One arginine on this target draws in both chains of the binder at once: acids from each reach toward its positive charge. The target is the YtzH-like protein from Bacillales, and the binder is an antibody Fv with a heavy chain (VH) and a light chain (VL).

Target sequence: MPLNEQHQLTILQDILKNHQVDCCGTVSECQQLERLIQSLIGNQQVDEQMKNTLMDVYNYSLNAQNSKNMDDHINQHQDRLSMWIDDLNNYNMT

Starting binder, VH then VL: VH: EVQLEESGPELVKPGASVKISCKASGYTFKDYDINWLRQKPGQGLEWIGWVSTRYSILNEKFKDKATLTADTSSSIVYMHLSSLTSDDNAVYFCTRENELGEFAYWGEGTLLTVSS VL: DILMTQTPLSLPVSLGDQASISCRSSQSLEEYFGFNRLEWYLQKPGQSPTLLIYKASNRDSGVPDRFSGSGSGTDFTLKISRVEAEDLGVYYCFQDFQLPLTFGAGTKLEVK

The two are predicted to dock like this:
């Protein structure tokens, strides 16, 4: 992958890890998740399984942004966050 | 009221470095990223990158030119520009996105002049 | 990188005229949920840019209704129904669909 795309994927992972560990997030973090995902998918370099993971994270981010309590939304998705982070780690290590 | 206060104009010699600041107020600093843009004389706008208290991302074009940092305790974002040449002559804007991701809040711009 | 092409680059008008500015992107700006990630900004002389239109057609708070945005996919238009002196300046289209974020070259609206 181009260095720029690898860096974007790393930032995506870091945001999700912060949500998991801190059980809180920010409006900008959700906006950046959405942009990072659109940029990664738009470059056509991700396989279909990774694309599905990225789209799930995209929906999570939109729902977090629109929720009345973002921290509750993040806490309710801890199992999903763990799965997504694992999926992204496996992709990065290949 | 959201306000972004940029540092004043800079006049520097070729080969030097400069650090431009953007002080944020009127909101919870950690909740929103700050973006930096460049506008060369008589030209349009270019996106340099964004920065938060936890990470930054740069337009690949600026990866060897710019470094973005944030100081949470002071609510200031910095842009460090290195190895300056006349090609770096520009106004540099900081801007914050609103809740919908649009650039709704802008600094006044910092004029950088690299004298030959 | 998504190339944003604006036409015209210079638009001389008489006050009270209608003005129309075109922006074309090198690829579709339509995101997953069908919104177009296209914005319009106005930069008046000596000032910072200000947001006019977001998601291709929505006016920002306080923007007069003489401004309207339209279009989808790769082809977008900003119209000003009756140009006023306060409308003079440079108009930029902008995409936040894909990194790096990119602007059009600008359209200078000026009195002829």
């Amino acid at each position: 992958m181009p260095l720029n795309e690898q860096h974007q994927l790393t930032i995506l992972q870091d945001i999700l890890k912060n949500h998991q560990v801190d059980c809180c997030g920010t409006v900008s973090e959700c906006q950046q998740l959405e942009r990072l995902i659109q940029s990664l998918i738009g470059n056509q370099q991700v396989d279909e399984q990774m694309k599905n993971t990225l789209m799930d994270v995209y929906n999570y981010s939109l729902n977090a942004q629109n929720s009345k309590n973002m921290d509750d939304h993040i806490n309710q998705h801890q199992d999903r966050l763990s799965m997504w982070i694992d999926d992204l780690n496996n992709y990065n290590m290949t | 009221e959201v306000q972004l206060e940029e540092s004043g104009p800079e006049l520097v010699k070729p080969g030097a470095s400069v650090k431009i600041s953007c002080k944020a107020s009127g909101y919870t600093f950690k909740d929103y990223d700050i973006n930096w843009l460049r506008q060369k004389p008589g030209q349009g706008l270019e996106w340099i990158g964004w920065v938060s208290t936890r990470y930054s991302i740069l337009n690949e074009k600026f990866k060897d030119k710019a470094t973005l940092t944030a100081d949470t305790s002071s609510s200031i974002v910095y842009m460090h520009l290195s190895s300056l040449t006349s090609d770096d002559n520009a106004v540099y804007f900081c801007t914050r996105e609103n809740e919908l991701g649009e650039f709704a809040y802008w600094g006044e711009g910092t004029l950088l002049t690299v004298s030959s | 990188d998504i190339l944003m092409t604006q036409t015209p680059l210079s638009l001389p008008v008489s006050l009270g005229d209608q003005a129309s500015i075109s922006c074309r992107s090198s690829q579709s700006l339509e995101e997953y949920f069908g919104f177009n990630r296209l914005e319009w900004y106005l930069q008046k002389p000596g000032q910072s840019p200000t947001l006019l239109i977001y998601k291709a057609s929505n006016r920002d708070s306080g923007v007069p209704d003489r401004f309207s945005g339209s279009g989808s996919g790769t082809d977008f238009t900003l119209k000003i129904s009756r140009v006023e002196a306060e409308d003079l300046g440079v108009y930029y289209c902008f995409q936040d669909f894909q990194l790096p974020l990119t602007f059009g070259a600008g359209t200078k609206l000026e009195v002829k």

Residues are numbered sequentially along each chain, not by an antibody scheme. A residue tagged VH or VL is the binder's; an untagged one is the target's.

The arginine is R35. In the starting design, VH E97 and VL D96 form salt bridges with it, and the backbone of VH G101 hydrogen-bonds to it. VL R37, also positive, sits close by. On one side, VH R54 pairs with the acids D22 and E29, while VH Y55 lies against I11, I15 and E29. On the other, the light chain covers Q38, S39, M55, Y58 and L62.

Everything here is computed: the structures are predicted, and a score from a prediction model, not a laboratory assay, decides each outcome. Each mutant is compared with the baseline, the best design so far.

### VH G101D/VL L99R

Do the replacements VH G101D/VL L99R affect how the binder binds the target? They seem to: predicted binding weakens greatly, and the baseline stays.

In the baseline, the backbone of VH G101 hydrogen-bonds to R35, and VL L99 rests against S39. The prediction cannot settle how the mutant sits, so its contacts are unknown. An acid near R35 might sound attractive, but glycine has no side chain, and aspartate's added bulk may crowd this spot. The two replacements are not separated.

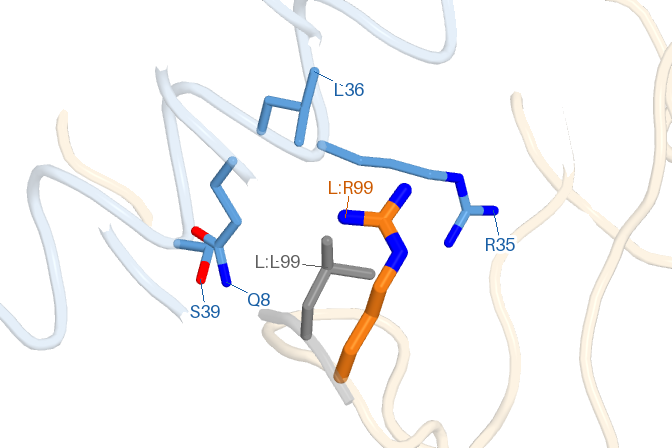
VL L99R in close-up, with the old side chain gray, the new one orange and the target's Q8, R35, L36 and S39 blue. Only one of the repeated predictions is pictured each time, with dashes for its possible hydrogen bonds; some don't hold up in repeat predictions, and the text doesn't count them.

### VH D31V/VH R54N/VH Y55N/VL F97T

Does combining VH D31V/VH R54N/VH Y55N/VL F97T bring about stronger binding than the baseline's? No, binding is predicted to weaken greatly, so none of the four is carried forward.

Before the change, VH R54 lies along N18 and pairs with D22 and E29, VH Y55 covers I11, I15 and E29, and VL F97 covers Q38. VH D31 reaches S28 through its backbone. No reliable placement emerges for the mutant. One likely factor is charge: asparagine is neutral and cannot replace arginine's salt bridges to the two acids. Four changes at once leave the blame shared.

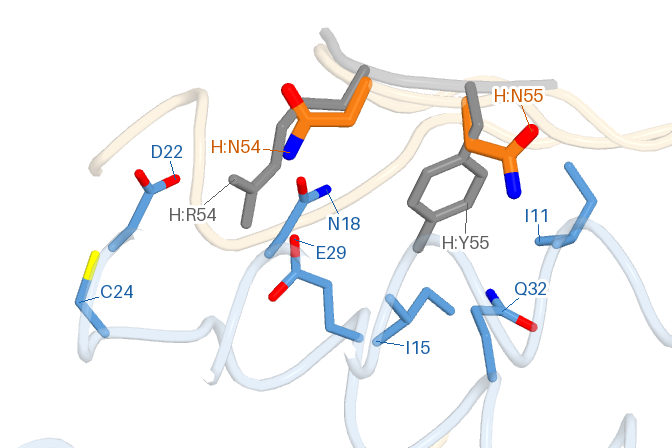
VH Y55N and VH R54N laid onto the earlier design's pose, near I11, I15, N18, D22, C24, E29 and Q32.

### VH Y55K/VH E97S/VH E99V/VL Q98H

In which direction does the set VH Y55K/VH E97S/VH E99V/VL Q98H shift affinity for the target? Downward; affinity is predicted to drop sharply, and the baseline is unchanged.

VH E97 starts out in a salt bridge with R35. VH E99 touches Q31 through its backbone, so its side chain is not what makes that bond. VL Q98 rests against S39, and VH Y55 against I11, I15 and E29. Again the mutant's position is uncertain. Serine carries no charge, so losing the partner for R35 probably contributes, though nothing isolates it.

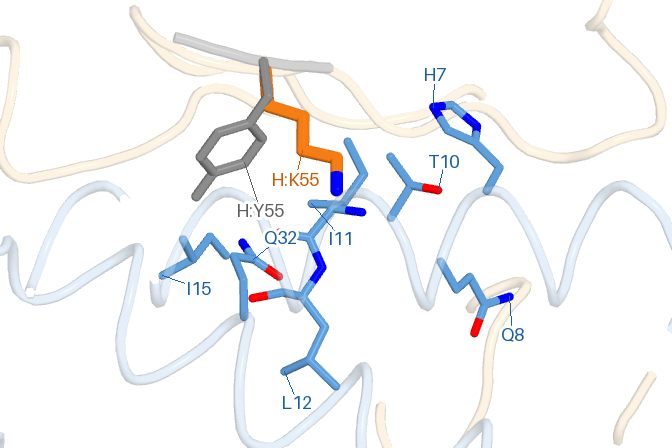
VH Y55K laid onto the earlier design's pose, near H7, Q8, T10, I11, L12, I15 and Q32.

### VL Y32L/VL F97Q/VL L99Y

What do the replacements VL Y32L/VL F97Q/VL L99Y do to the strength of the complex? They are predicted to strengthen it plainly, and this mutant becomes the baseline.

VL L99 touches only S39; VL Y99 spreads over Q8, R35, L36 and S39, and its backbone hydrogen-bonds to S39. VL L32 trades a contact with M55 alone for I41, M55 and Y58, plus a backbone hydrogen bond to Q38. VL Q97 stays on Q38, as phenylalanine did. There are costs: VH R54 loses its salt bridge with E29, and the backbone of VH D33 lets go of S28. Tyrosine's larger, aromatic side chain plausibly helps by covering more of the target, but the three changes arrive together.

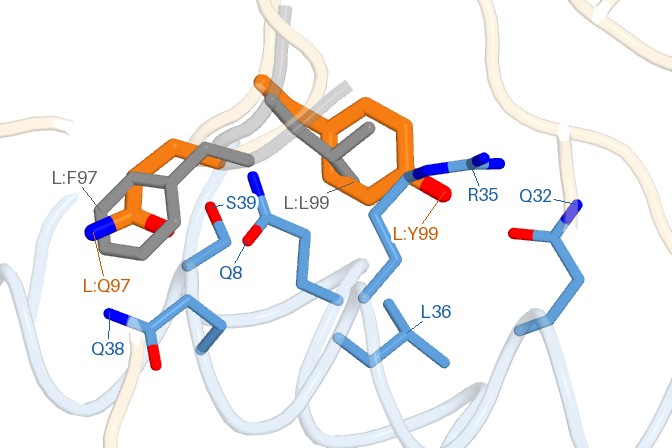
VL L99Y and VL F97Q, with Q8, Q32, R35, L36, Q38 and S39 of the target.

### VH D33A/VL E31S/VL Q97L

Do VH D33A/VL E31S/VL Q97L affect how the binder binds the target? They seem to: predicted binding weakens, and the baseline holds.

VH D33 gives up its hydrogen bond to Q32, leaving alanine only loosely near S28. VL E31 hydrogen-bonds to Y58 and lies against Q38; VL S31 keeps only a faint touch on Q38. VL L97 still covers Q38. Some contacts appear elsewhere, including a salt bridge from VH R54 to E29, yet the prediction still falls. Serine may simply be too short to replace glutamate's reach, but the trial cannot single it out.

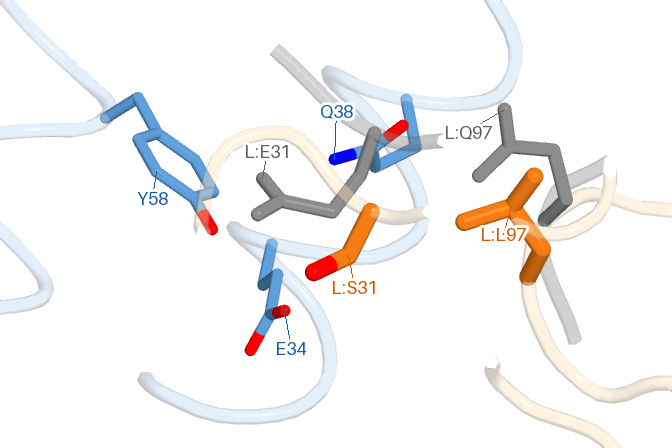
VL Q97L and VL E31S, with E34, Q38 and Y58 of the target.

### VH S56G/VL L32F

Does the pair VH S56G/VL L32F bring about stronger binding than the baseline's? No; predicted binding about matches it, and the baseline is kept.

VH position 56 has only slight contact with H7 and I11, whether serine or glycine. VL position 32 changes more: leucine covers I41, M55 and Y58 while its backbone hydrogen-bonds to Q38, whereas phenylalanine covers I37, Q38, I41, M55 and Y58 without that bond. The wider aromatic coverage and the lost hydrogen bond may roughly cancel.

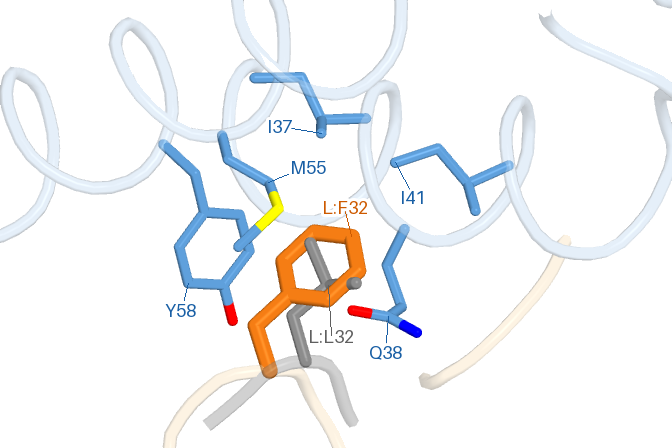
VL L32F, with I37, Q38, I41, M55 and Y58 of the target.

### VL Q97L/VL Q98R

In which direction do VL Q97L/VL Q98R shift affinity for the target? Downward; affinity is predicted to drop, and neither replacement is kept.

VL L97 covers Q38 just as glutamine does. VL R98 stays against S39 and adds G42. VH R54 even regains its salt bridge with E29, while VL E31 swaps its packing against Q38 for a hydrogen bond, and VL L101 leaves R35. On paper this is close to an even trade, so the contacts do not explain the drop.

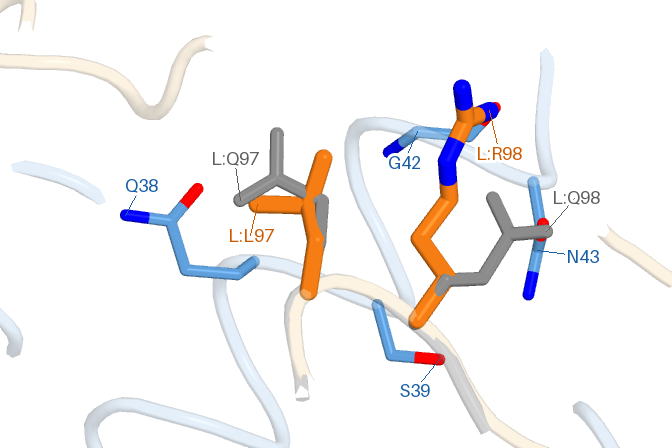
VL Q98R and VL Q97L, with Q38, S39, G42 and N43 of the target.

### VH L100T/VL Y99T

What do VH L100T/VL Y99T do to the strength of the complex? They are predicted to weaken it greatly, so the baseline stands.

VH position 100 makes only faint contact with Q31 before and after. VL Y99 is the larger change: its broad cover over Q8, R35, L36 and S39 disappears, and threonine offers a hydrogen bond to Q8 instead. The backbone bond to S39 survives, which suggests that this bond alone is not enough. New salt bridges, VH R54 to E29 and VL R37 to E34, do not rescue the prediction. Threonine's small size is the likeliest problem.

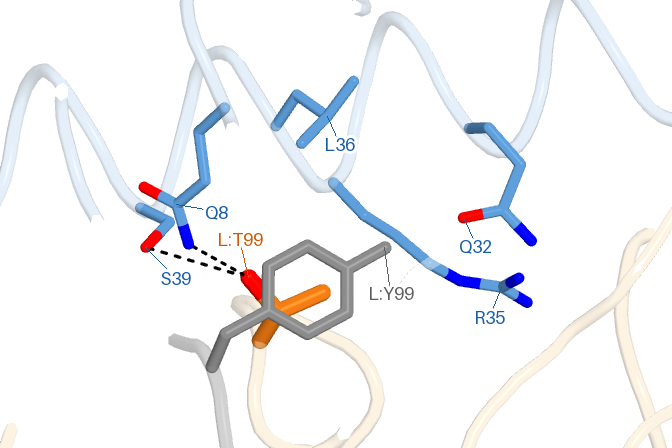
VL Y99T, with Q8, Q32, R35, L36 and S39 of the target.

### VH D33A/VH I57L/VL F33S/VL Q97L

Do VH D33A/VH I57L/VL F33S/VL Q97L affect how the binder binds the target? They seem to: predicted binding improves, and this mutant is the new baseline.

The contacts are mixed. VH D33 loses its hydrogen bond to Q32, and VL F33 gives up its packing against Y58 and N59 for serine's faint touch on Y58 and L62. VL L97 remains on Q38. On the gain side, VH L57 covers Q8 as well as I11, and the backbone of VL D96 now hydrogen-bonds to R35. Leucine's greasy side chain suits I11, which may help, but the contacts do not fully account for the gain.

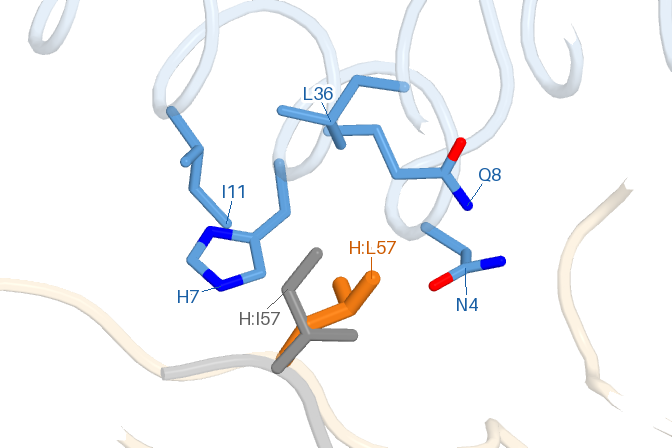
VH I57L, with N4, H7, Q8, I11 and L36 of the target.

### VL E31R/VL L32F

Do VL E31R/VL L32F bring about stronger binding than the baseline's? Yes, stronger binding is predicted, and both replacements are carried forward.

VL E31 hydrogen-bonds to Y58; VL R31 instead forms a salt bridge with E34. Next to it, leucine touches Q38 and Y58, while phenylalanine covers I37, Q38, I41, M55 and Y58. VH D31 also comes to rest against T26, and VL Q98 against Q38. Swapping a negative side chain for a positive one near the target's E34 is a plausible source of the gain, though phenylalanine changes at the same time.

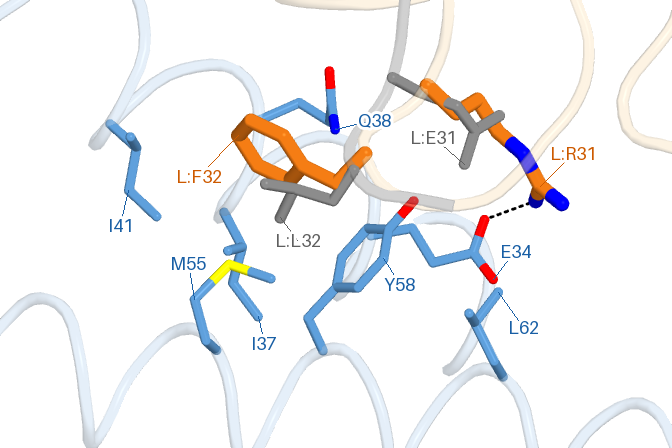
VL L32F and VL E31R, with E34, I37, Q38, I41, M55, Y58 and L62 of the target.

### VH Y55M/VH G101R/VL L97F

In which direction do VH Y55M/VH G101R/VL L97F shift affinity for the target? Downward; affinity is predicted to drop sharply, and the baseline remains.

VH Y55 now covers I11, D14, I15 and E29 and hydrogen-bonds to N18. Methionine keeps only D14 and I15. VH R101 holds no lasting contact, so the backbone bond to R35 is gone. VL F97 still covers Q38. Methionine has no hydroxyl group, which probably accounts for the lost bond to N18; how much each replacement costs is unclear.

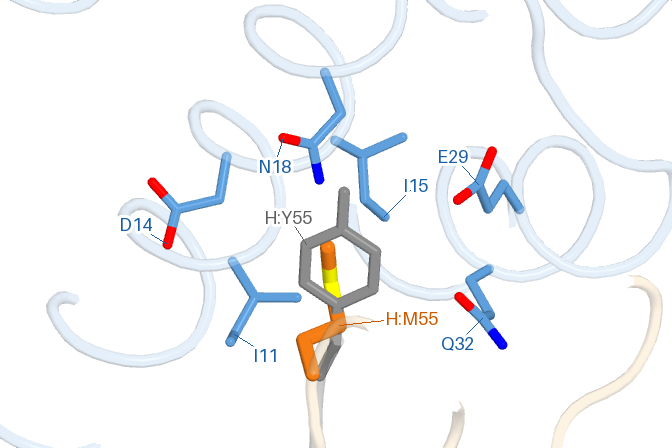
VH Y55M, with I11, D14, I15, N18, E29 and Q32 of the target.

### VH D31K/VH Y55E/VL Y99N

What do VH D31K/VH Y55E/VL Y99N do to the strength of the complex? They are predicted to weaken it greatly, and the baseline is untouched.

Three working contacts are disturbed: VH D31 against T26, VH Y55 among I11, D14, I15, N18 and E29, and VL Y99 over R35, L36 and S39, with backbone bonds to S39 and N43. The mutant has no dependable predicted placement. Glutamate at VH 55 would bring a negative charge toward D14 and E29, so repulsion is a reasonable suspicion, but not an isolated cause.

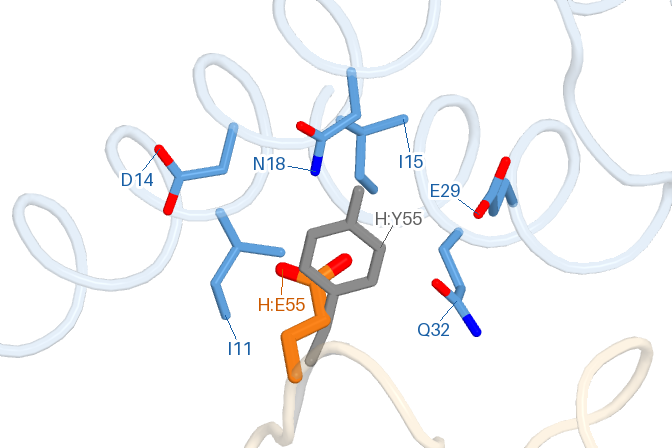
VH Y55E laid onto the earlier design's pose, near I11, D14, I15, N18, E29 and Q32.

### VH W50F/VH L100Y/VL F32H/VL D96L

Do VH W50F/VH L100Y/VL F32H/VL D96L affect how the binder binds the target? They seem to: predicted binding weakens, and the baseline is retained.

VH F50 still covers Q32, and VH Y100 touches Q31 as faintly as leucine did. The light chain changes more. VL H32 keeps M55 but loses I37, Q38, I41 and Y58. VL L96 still lies against R35 and keeps its backbone bond there, but the salt bridge goes. Leucine has no charge to offer R35, a likely part of the loss.

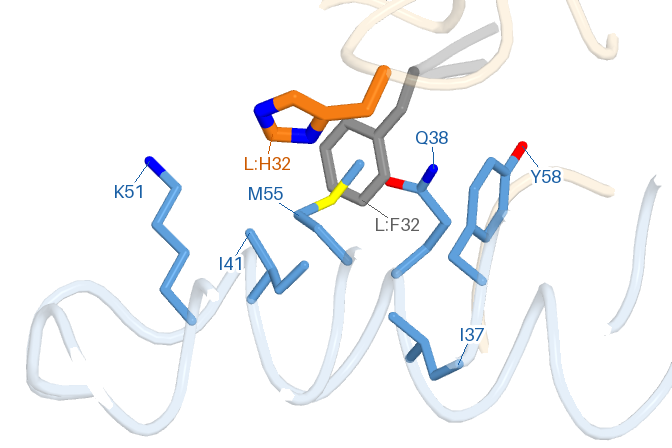
VL F32H, with I37, Q38, I41, K51, M55 and Y58 of the target.

### VL F32L/VL Y99Q

Does the pair VL F32L/VL Y99Q bring about stronger binding than the baseline's? No, binding is predicted to weaken greatly, and the baseline stays.

VL L32 keeps Q38, M55 and Y58 and gains a backbone hydrogen bond to Q38, but leaves I37 and I41. VL Q99 hydrogen-bonds to Q32, still touches R35 and keeps its backbone bond to S39, yet it loses its cover over L36 and S39 and the backbone bond to N43. Glutamine lacks tyrosine's aromatic ring, which may matter most here, though both positions change.

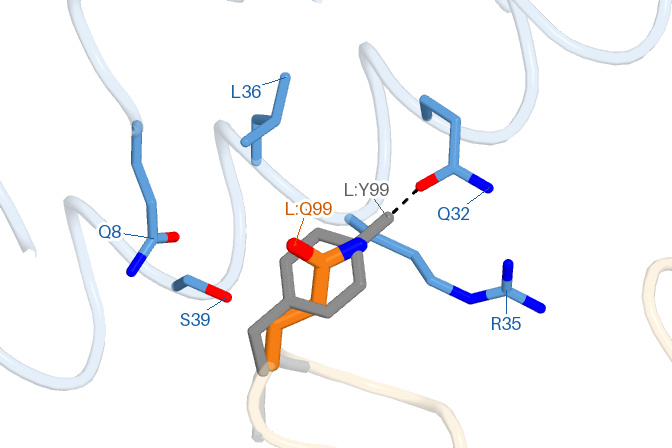
VL Y99Q, with Q8, Q32, R35, L36 and S39 of the target.

### VH R54L/VH Y55I/VH L58H/VL S33V

In which direction do VH R54L/VH Y55I/VH L58H/VL S33V shift affinity for the target? Downward; affinity is predicted to drop, and none of the four is kept.

VH R54 pairs with D22 and both hydrogen-bonds to and lies against N18; leucine barely reaches N18. VH I55 keeps only I15. VH H58 loses a faint contact with N4, and VL V33 makes contacts as slight as serine's. Leucine cannot form a salt bridge with D22, which plausibly contributes alongside the shrunken contact at VH 55.

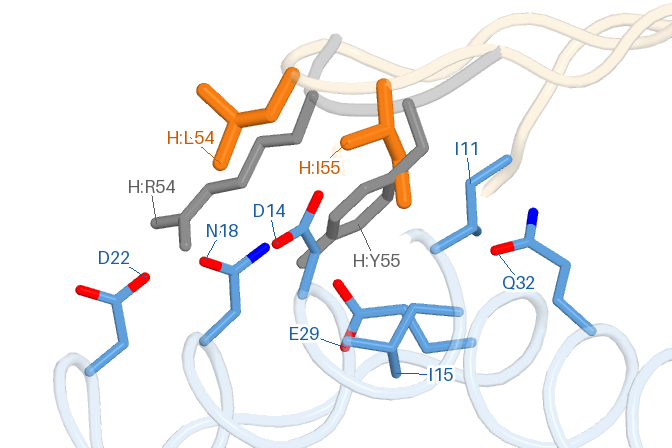
VH Y55I and VH R54L, with I11, D14, I15, N18, D22, E29 and Q32 of the target.

### VH Y55F/VH L57V

What do VH Y55F/VH L57V do to the strength of the complex? They are predicted to weaken it greatly, so the baseline holds.

Phenylalanine differs from tyrosine only by the missing hydroxyl. VH F55 still covers D14, I15, N18 and E29, but its hydrogen bond to N18 and its contact with I11 are gone. VH V57 stays on I11 and adds L3. VH R54 also regains E29, without rescuing the prediction. The missing hydroxyl is a natural suspect, although valine at VH 57 could share the blame.

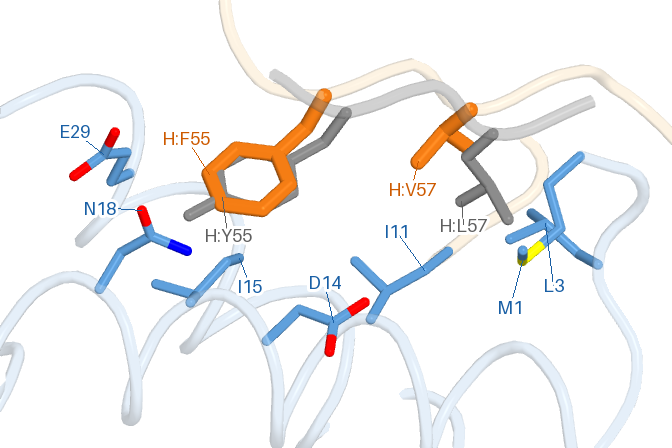
VH Y55F and VH L57V, with M1, L3, I11, D14, I15, N18 and E29 of the target.

### VH D31E/VH S56P/VL F32R/VL L97Y

Do VH D31E/VH S56P/VL F32R/VL L97Y affect how the binder binds the target? They seem to: predicted binding weakens greatly, and the baseline is unchanged.

VH E31 exchanges T26 for a backbone-to-backbone hydrogen bond with S28. VH P56 touches H7 and I11 as lightly as serine. VL Y97 keeps Q38 and adds a hydrogen bond to it. VL R32, however, retains only M55 and Y58, losing I37, Q38 and I41. A charged arginine is probably a poor match for this largely greasy patch, but four changes share the result.

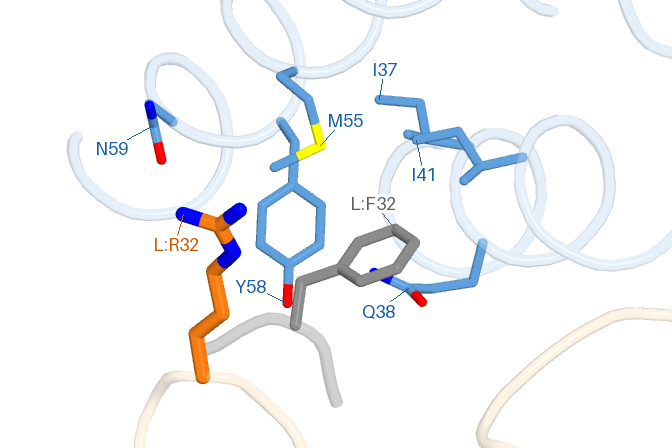
VL F32R, with I37, Q38, I41, M55, Y58 and N59 of the target.

### What this target wants from a binder

The best design overall is the mutant that brought in VL E31R/VL L32F. Its predicted binding is far stronger than the starting design's, and it differs from it at VH D33A/VH I57L and VL E31R/VL Y32F/VL F33S/VL F97L/VL L99Y.

Final binder, VH then VL: VH: EVQLEESGPELVKPGASVKISCKASGYTFKDYAINWLRQKPGQGLEWIGWVSTRYSLLNEKFKDKATLTADTSSSIVYMHLSSLTSDDNAVYFCTRENELGEFAYWGEGTLLTVSS VL: DILMTQTPLSLPVSLGDQASISCRSSQSLERFSGFNRLEWYLQKPGQSPTLLIYKASNRDSGVPDRFSGSGSGTDFTLKISRVEAEDLGVYYCFQDLQYPLTFGAGTKLEVK

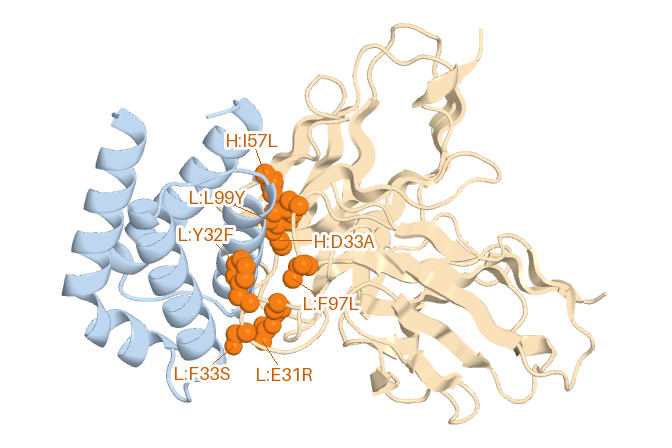
The whole final complex, with the target pale blue, the binder pale orange and the side chains that differ from the start shown as orange spheres.

Around R35, the predictions favor acids at VH 97 and VL 96, and glycine at VH 101, where both aspartate and arginine appear in much weaker mutants. VL 99 favors tyrosine: arginine, threonine, asparagine and glutamine all accompany large losses, even where the backbone bond to S39 survives.

On the side lined by I11, I15 and acids, VH 55 also favors tyrosine, which combines an aromatic face with a hydroxyl. Six substitutes, phenylalanine included, all sit in weaker mutants. VH 54 favors arginine, a positive partner for D22. VH 57 suits leucine, with valine doubtful.

Across I37, I41, M55 and Y58, VL 32 favors a greasy side chain. Phenylalanine and leucine look similar in one comparison, while histidine and arginine appear only in weaker mutants. Beside it, VL 31 favors arginine facing E34, and short serine looks less suitable. VL 97 accepts leucine over Q38, and VL 98 is best left as glutamine.

The things to avoid are uncharged residues where a salt bridge forms, added bulk at VH G101, and small or purely polar side chains at VL 99. Most replacements were tried in groups, so these are leanings, not isolated effects, and only experiments can show whether any of these designs binds.